# Fitting a minibinder to 4-hydroxybenzoyl CoA thioesterase

The binder covers a surface of 4-hydroxybenzoyl CoA thioesterase, from Pseudomonadota, where strands meet helices and loops. Nonpolar side chains lie there alongside charged groups and exposed backbone. The binder itself has 75 residues and three helices. All structures and binding outcomes here are computed, and none has been measured.

Target sequence: MHKLYEVRIAWGDCDPAGIVFYPNYFAWFNAATDTLFARAGLSLEEAMARHGILGWPMVDAHASFRMSSRFGEILRIESHLHAFRHSSFEVHHRACKADGTLAVEARDIRVWAAGEAGRLRGQRVPDEVRELFVRGRDEGSKQA

Starting binder: DDDDDDDDEEKFERLWKKAYKKFEKFLKKKGGIEGVTLKDILKFIKELLDEDDDDSFHLFAQAQFFLQYFKKKNS

The predicted pose of the binder on its target:
């Protein structure tokens, strides 16, 4: 059994009603994406050092909020690389409660971002990075 | 003929320029990056979401990237 990224929901993650303030899911999806790459063999720190990027920031996102999540609950986030484009890639996420109930389904577009902080631009995702996700499967992921 | 890629890059550049300006303003108010935590950045961005809306959501999603970048640059 494998979990890609797990979150215990704290009060600081919630609105006054004790329900997760929805943008916090995207902070968790950032961490889940970093975890996905690290498990594939390329941590963000390694990518920055080896490929000269500043990161893979999100440029677009779509989410379906199927159920609310509350203070004290545990979310398990499974993520997979859906597709590479030229300088961007799409990651899909499923945030499930401890009992397996699907709470949030999402996808985001991230950019392979290089340059200086005031002038970041997308750069082509290197072939060796693409190969991290082709070798075993390109339609879905195995369990981590 | 990769229109999606051109749109992604153009959208990223626009959002990044906007985000960078807002984050610089935030850092000026804090007196620099020293001691700034992810919670501080998320709180700042949450206040922006409460005020105005539109592209501020992408700033929130980028908060971790901003923190990592600026802490690394200033360490």
């Amino acid at each position: 059994m494998h979990k890609l990224y797990e979150v215990r929901i704290a009060w600081g993650d919630c609105d006054p009603a004790g329900i997760v303030f929805y943008p916090n899911y995207f902070a968790w999806f950032n961490a889940a994406t970093d975890t996905l790459f690290a498990r594939a063999g390329l941590s963000l720190e390694e990518a920055m050092a080896r490929h000269g990027i500043l990161g893979w920031p999100m440029v677009d996102a779509h989410a379906s909020f199927r159920m609310s999540s509350r203070f004290g609950e545990i979310l398990r986030i499974e993520s997979h690389l859906h597709a590479f484009r030229h300088s961007s890639f799409e990651v899909h996420h499923r945030a499930c409660k401890a009992d397996g109930t699907l709470a949030v389904e999402a996808r985001d577009i991230r950019v392979w971002a290089a340059g200086e902080a005031g002038r970041l631009r997308g750069q082509r995702v290197p072939d060796e990075v693409r190969e991290l996700f082709v070798r075993g499967r390109d339609e879905g992921s195995k369990q981590a | 003929d990769d229109d999606d890629d051109d749109d992604d890059e153009e959208k990223f550049e626009r959002l990044w320029k906007k985000a960078y300006k807002k984050f610089e303003k935030f850092l000026k108010k804090k007196g620099g990056i020293e001691g700034v935590t992810l919670k501080d950045i998320l709180k700042f961005i949450k206040e922006l979401l409460d005020e105005d809306d539109d592209d501020s959501f992408h700033l929130f999603a980028q908060a971790q990237f901003f923190l990592q970048y600026f802490k690394k640059k200033n360490s």

Each design mutates the current lead, which is at first the starting binder. Residues belong to the binder unless introduced as the target's.

## L15I, K46E, Q62N and F65I

Q62 hydrogen-bonds to the backbone of target M58, and F65 covers target L54, G55, P57 and L120. Do these mutations weaken the interaction?

No, predicted binding is essentially unaffected, and the starting binder stays. I65 keeps only target P57, while N62 preserves the hydrogen bond. Packing by I15 on target V59 and E46 on target F21 may compensate.

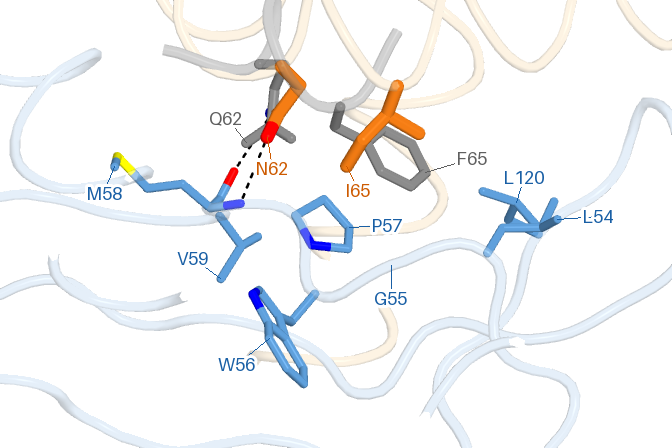
F65I and Q62N near target P57 and M58, with old side chains gray, new ones orange and target residues blue. Each close-up shows one of several predicted models, with close polar atoms joined by dashes; the text follows the consensus of the predictions, so the two can differ.

## F12Y, F60Y, A61P and Q64R

F12 nestles among target P57, V59, V111, A113, L120 and R121, while F60 and A61 touch target P23 and M58, respectively. Does this set improve binding, or is it a liability?

It's a predicted liability, and no reliable pose emerges. A buried hydroxyl at position 12 or a proline in helix 3 could be responsible.

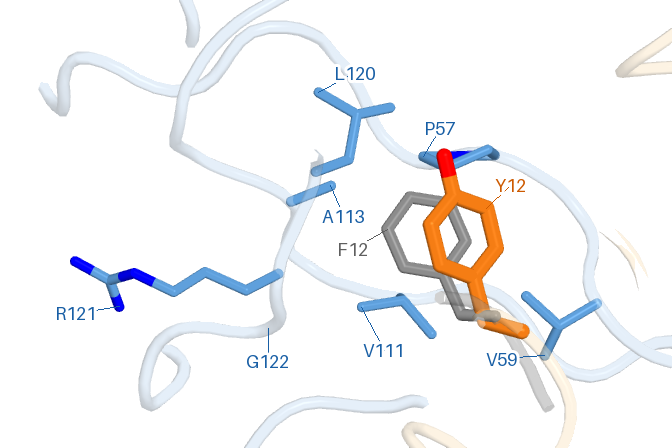
F12Y among target P57, V59, V111 and L120.

## D8Y

In helix 1, D8 forms a salt bridge with target R85 and a hydrogen bond to target S88. Should D8Y be avoided?

No, it boosts predicted binding and is carried forward. Y8 lies against target V59, D60, R85 and I109, suggesting that broad ring packing outweighs the lost polar bonds.

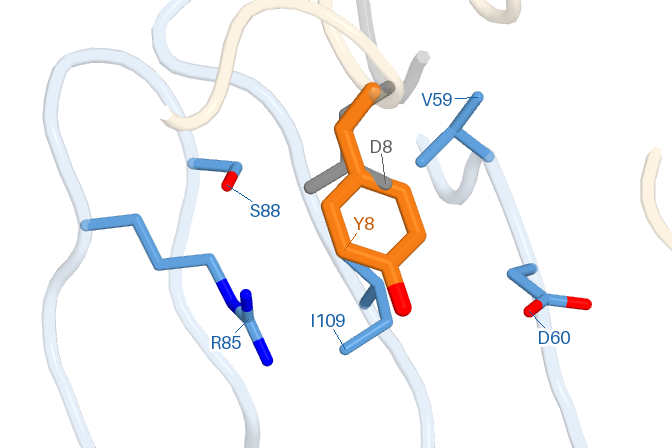
D8Y beside target V59, R85 and I109.

## D2S, D5S, E9K and F12Y

D5 grazes target R85, E9 hydrogen-bonds to target S87, and F12 occupies its nonpolar site. Do these mutations weaken the interaction?

Yes, the modelled interaction is far weaker, with no dependable pose. F12Y is again a suspect, though the loss of negative charge near target arginines may also matter.

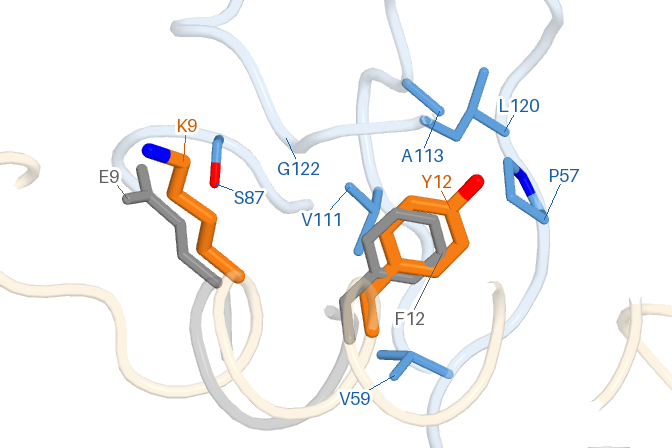
F12Y and E9K near target V59, S87 and V111.

## D5A, H58Q and A61L

D5 skims target R85. In helix 3, H58 touches target M58, D60 and A61, and the binder's A61 meets target F26 and M58. Do these mutations help or hinder?

They greatly improve predicted binding, and this design becomes the current lead. L61 spans target F26, M58, D60 and A61, Q58 hydrogen-bonds to target D60, and A5 makes no lasting contact. Leucine plausibly fills space that alanine leaves empty, although its effect is not isolated.

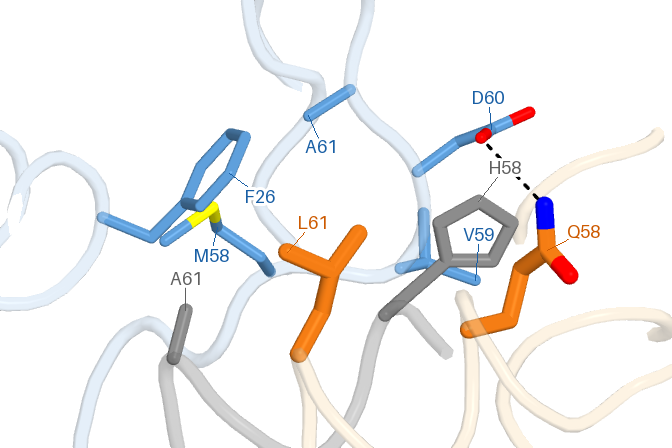
A61L and H58Q by target F26, M58 and D60, with the old binder laid onto the new pose.

## Y20E

Y20, in helix 1, rests on target loop residues A117 and G118. Should Y20E be avoided?

Yes, predicted binding drops sharply. E20 gains a hydrogen bond to the backbone of target G118, which apparently cannot replace the ring's packing.

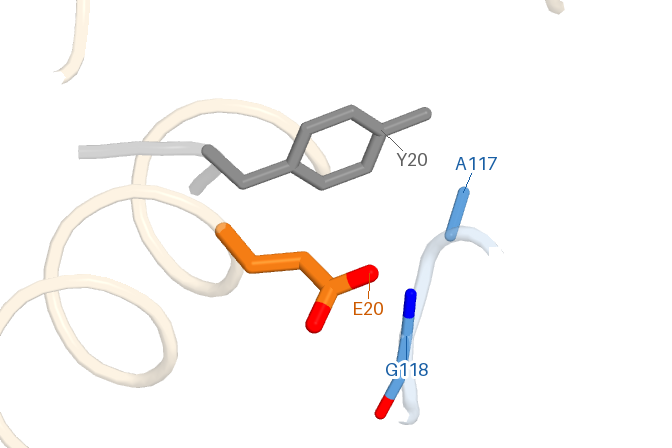
Y20E beside target A117 and G118.

## D3Y, F12H and L49P

D3 forms salt bridges with target R124 and R130, F12 fills its nonpolar site, and L49 touches target P23. Does replacing them weaken the interaction?

Yes, severely in the prediction, and the binder cannot be reliably placed. Lost salt bridges, a polar histidine and a proline in helix 2 are all possible causes.

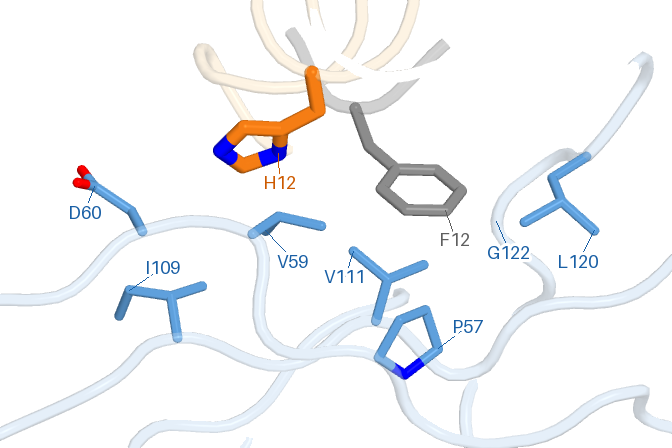
F12H among target P57, V59, V111 and L120.

## E9P, K11F, E13M and L49I

E9 hydrogen-bonds to target H86 and S87, K11 pairs with target D60, E13 pairs with target R121, and L49 meets target P23. Is this set an improvement or a liability?

It's a serious liability for computed binding. Those bonds vanish, P9 touches target G122 instead, and I49 loses contact. Proline may also disturb helix 1.

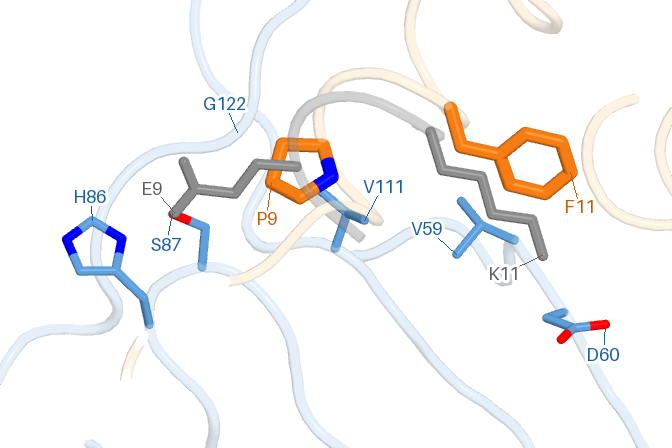
E9P and K11F near target D60, S87 and G122.

## A5D, Y8D, Q58H and Q62I

Y8 contacts target V59, R85 and I109, Q58 bonds to target D60, and Q62 brushes target M58 and V59. Should these mutations be avoided?

Not necessarily; they are predicted to be neutral, and the current lead stays. D5 and D8 regain their polar bonds, and I62 meets target V59. Matching the current lead with three starting residues restored hints that the retained L61 matters, though I62 may contribute.

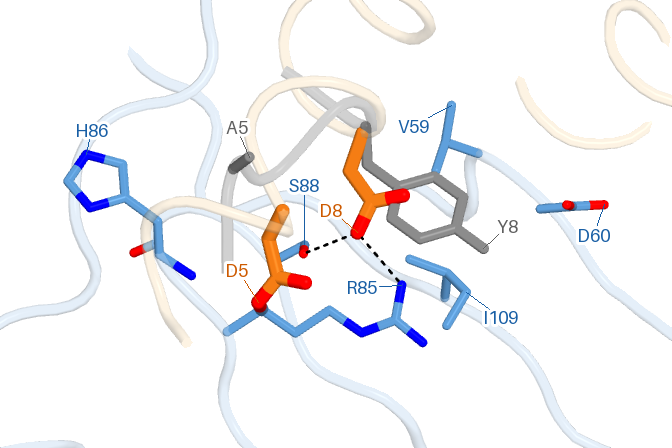
Y8D and A5D near target R85, H86 and S88.

## D3E, L15K, L61M and Q64N

D3 pairs with target R124 and R130, and L61 packs broadly around target M58, while L15 and Q64 make only glancing contacts. Do these mutations weaken the interaction?

Yes, it is predicted to be much weaker. E3 loses the salt bridges, and M61 loses target D60 and A61. Either could be costly, as could the charge of K15 beside target V59.

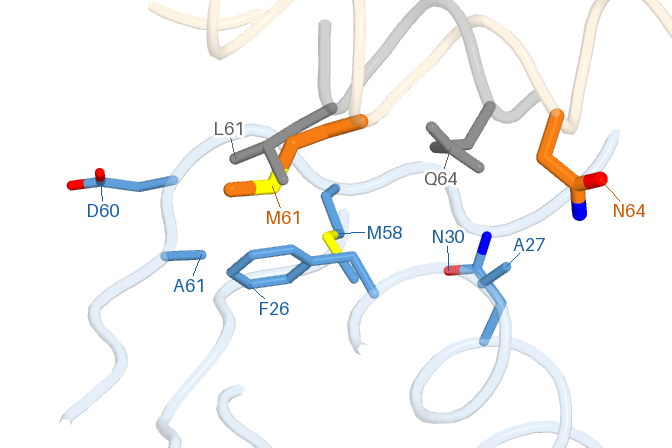
L61M and Q64N near target F26, N30 and M58.

## D4K, Q64E and F65L

D4 grazes target R85, Q64 skims target A27 and N30, and F65 covers target L54, G55 and P57. Does this set help binding or harm it?

It greatly harms modelled binding. L65 loses target G55, and E64 makes no stable contact. Since an earlier design tolerates isoleucine at 65, the charge changes may matter more than the missing ring.

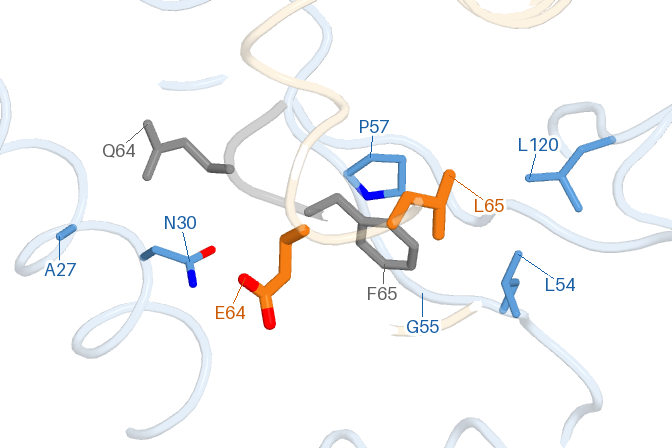
F65L and Q64E near target N30, L54 and P57.

## Y8D, F57V and F60L

Y8 touches target V59, R85 and I109, F57 target F26 and A61, and F60 target P23 and F26. Should replacing these rings be avoided?

Yes, expected binding falls steeply. D8 recovers its polar bonds, but V57 disengages and L60 keeps only target P23. Lost packing around target F26 is a likely cause.

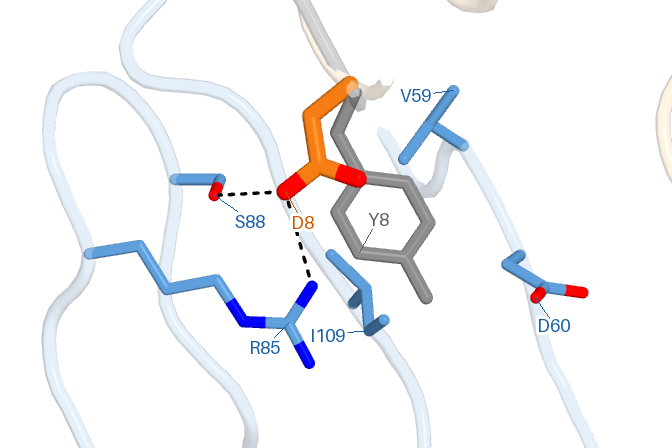
Y8D beside target R85, S88 and I109.

## K46M, D52K, Q58H and Q64N

K46 touches target F21, Q58 bonds to target D60, Q64 brushes target A27 and N30, and D52 has no regular partner. Do these mutations weaken the interaction?

Yes, predicted binding weakens. M46 and H58 keep the same partners and N64 remains peripheral, so the contacts offer no clear explanation.

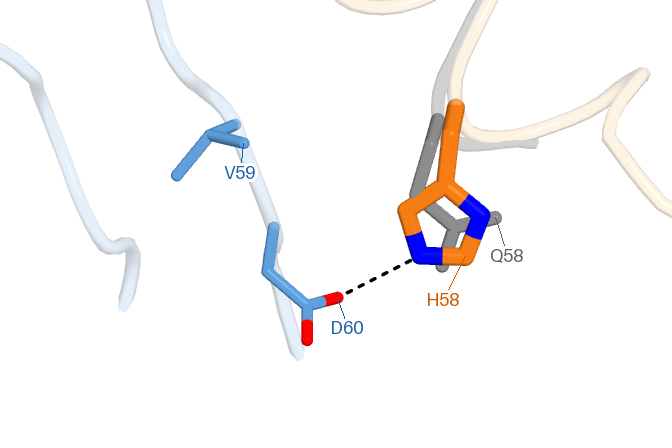
Q58H beside target V59 and D60.

## F57Y

F57, in helix 3, sits against target F26 and A61. Does adding a hydroxyl improve binding, or is it a liability?

It's a predicted liability. Y57 keeps target F26 but loses target A61, perhaps because the ring shifts to accommodate its polar tip.

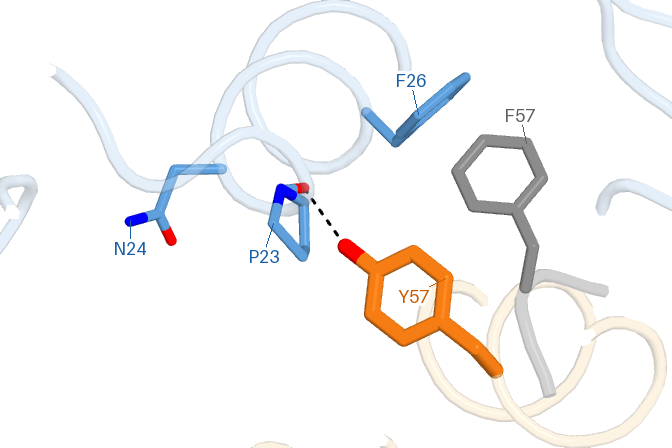
F57Y near target P23, N24 and F26, with the old binder laid onto the new pose.

## E9Q, Y20W, K46M and Y69L

E9 bonds to target H86 and S87, Y20 covers target A117 and G118, K46 meets target F21, and Y69 lacks a stable contact. Should these mutations be avoided?

No, they boost computed binding and all enter the current lead. Q9 hydrogen-bonds to the backbone of target G122, W20 keeps the loop contacts, M46 reaches target P23, and L69 meets target L54. Added nonpolar packing and backbone bonding may share the credit.

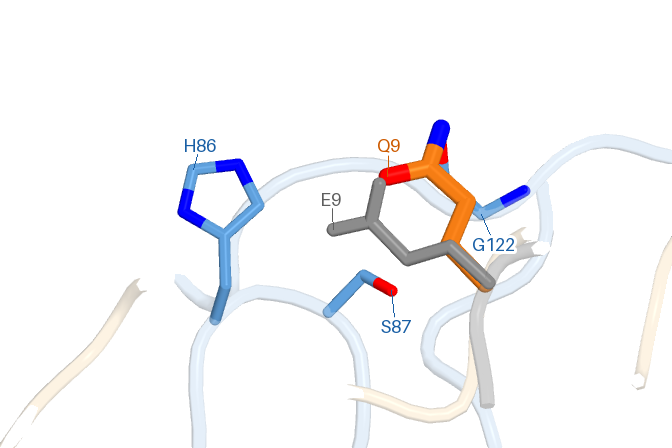
E9Q near target H86, S87 and G122.

## D7E

D7, in helix 1, has no lasting contact with the target. Does lengthening it weaken the interaction?

No, the modelled interaction is essentially unchanged, and D7 stays. E7 also lacks a partner and keeps the same charge, which probably explains the result.

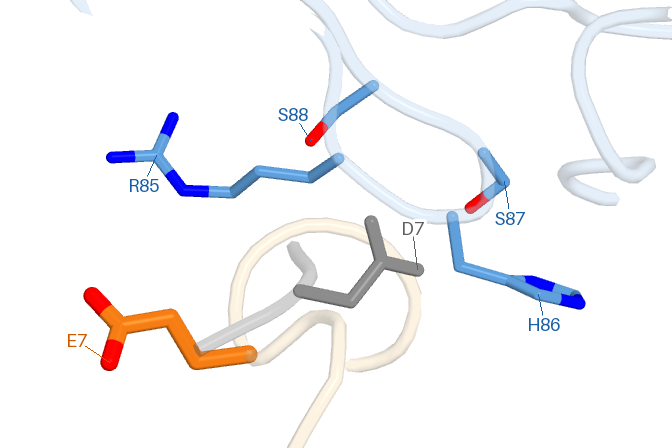
D7E with target R85, H86, S87 and S88.

## D1E, Y8H, F12M and W20Y

Y8 lies by target R85 and I109, F12 fills the site around target V111, and W20 covers target A117 and G118. Is this set a gain or a liability?

Neither; it's neutral in the prediction and is not kept. H8 hydrogen-bonds to target R85, Y20 holds the loop, and M12 retains target V59, V111, L120 and R121. Methionine may be tolerated because it is nonpolar, like phenylalanine.

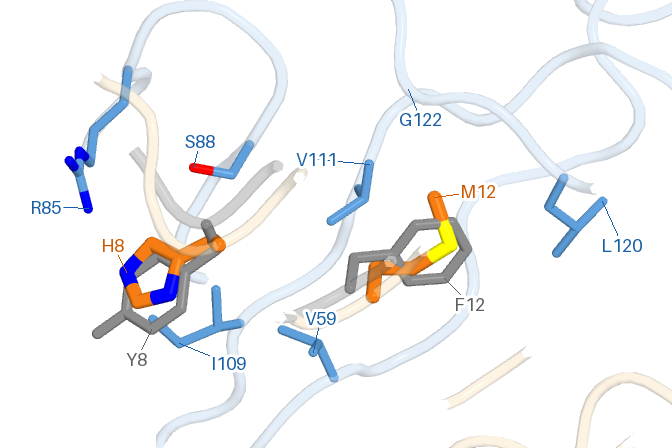
F12M and Y8H near target R85, I109 and V111.

## D7R, Q9I and F60Y

D7 has no partner, Q9 bonds to the backbone of target G122, and F60 touches target P23 and F26. Should these mutations be avoided?

Yes, predicted binding drops heavily. I9 trades its hydrogen bond for contact with target V111, and Y60 bonds to the backbone of target P23 but leaves target F26. Either trade could be unfavorable, as could extra positive charge near target R85.

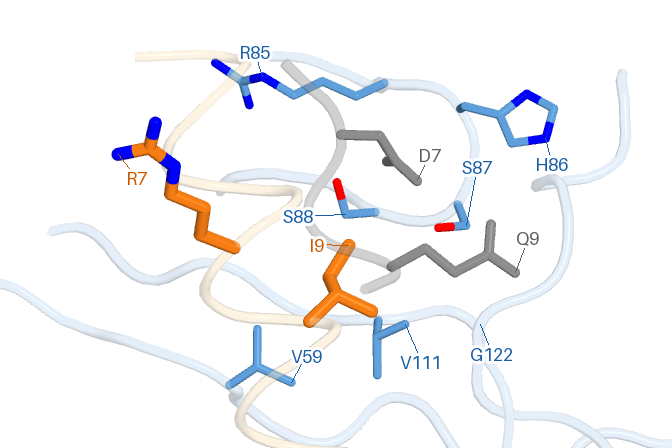
Q9I and D7R near target R85, V111 and G122.

## K11L, Q62L, A63G and K72R

K11 touches target V59 and pairs with target D60, Q62 brushes target M58 and V59, K72 meets target M48, and A63 has no partner. Do these mutations weaken the interaction?

No, the predicted interaction tightens, and all are kept. L11 and L62 both rest on target V59, and R72 adds a hydrogen bond to the backbone of target L54. Together these may outweigh the lost salt bridge.

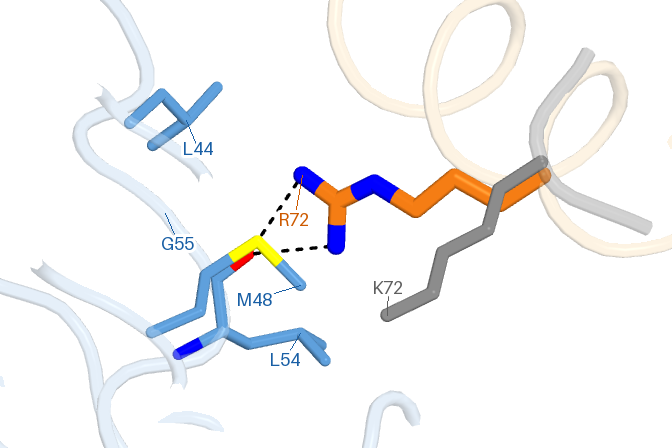
K72R beside target M48 and L54.

## What the target wants from a binder

That last design is the best overall, with predicted binding far stronger than the starting binder's and a confidently modelled interface. It carries D5A, D8Y, E9Q, K11L, Y20W, K46M, H58Q, A61L, Q62L, A63G, Y69L and K72R.

Final binder: DDDDADDYQELFERLWKKAWKKFEKFLKKKGGIEGVTLKDILKFIMELLDEDDDDSFQLFLLGQFFLQLFKRKNS

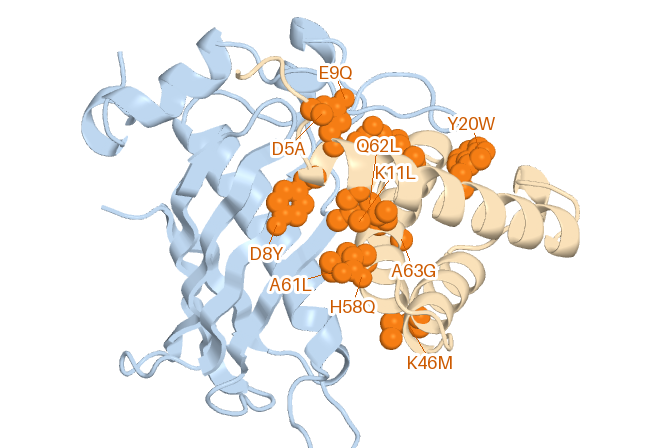
The whole final complex, with the target pale blue, the binder pale orange and side chains that differ from the start as orange spheres.

On helix 1, the predictions favor tyrosine at 8 against target R85 and I109, a large nonpolar residue at 12 among target V59, V111 and L120, and an aromatic ring at 20 over target A117 and G118. On helix 3, they favor phenylalanines at 57 and 60 and leucine at 61 around target F26, with nonpolar side chains at 62, 65 and 69 along target L54 to V59. Polar residues at 9, 58 and 72 supply hydrogen bonds.

Single mutations argue against glutamate at 20 and tyrosine at 57. Less certainly, because these changes come in groups, the predictions also disfavor polar rings at 12, tyrosine at 60, prolines within the helices and added positive charge near the binder's acidic N-terminus.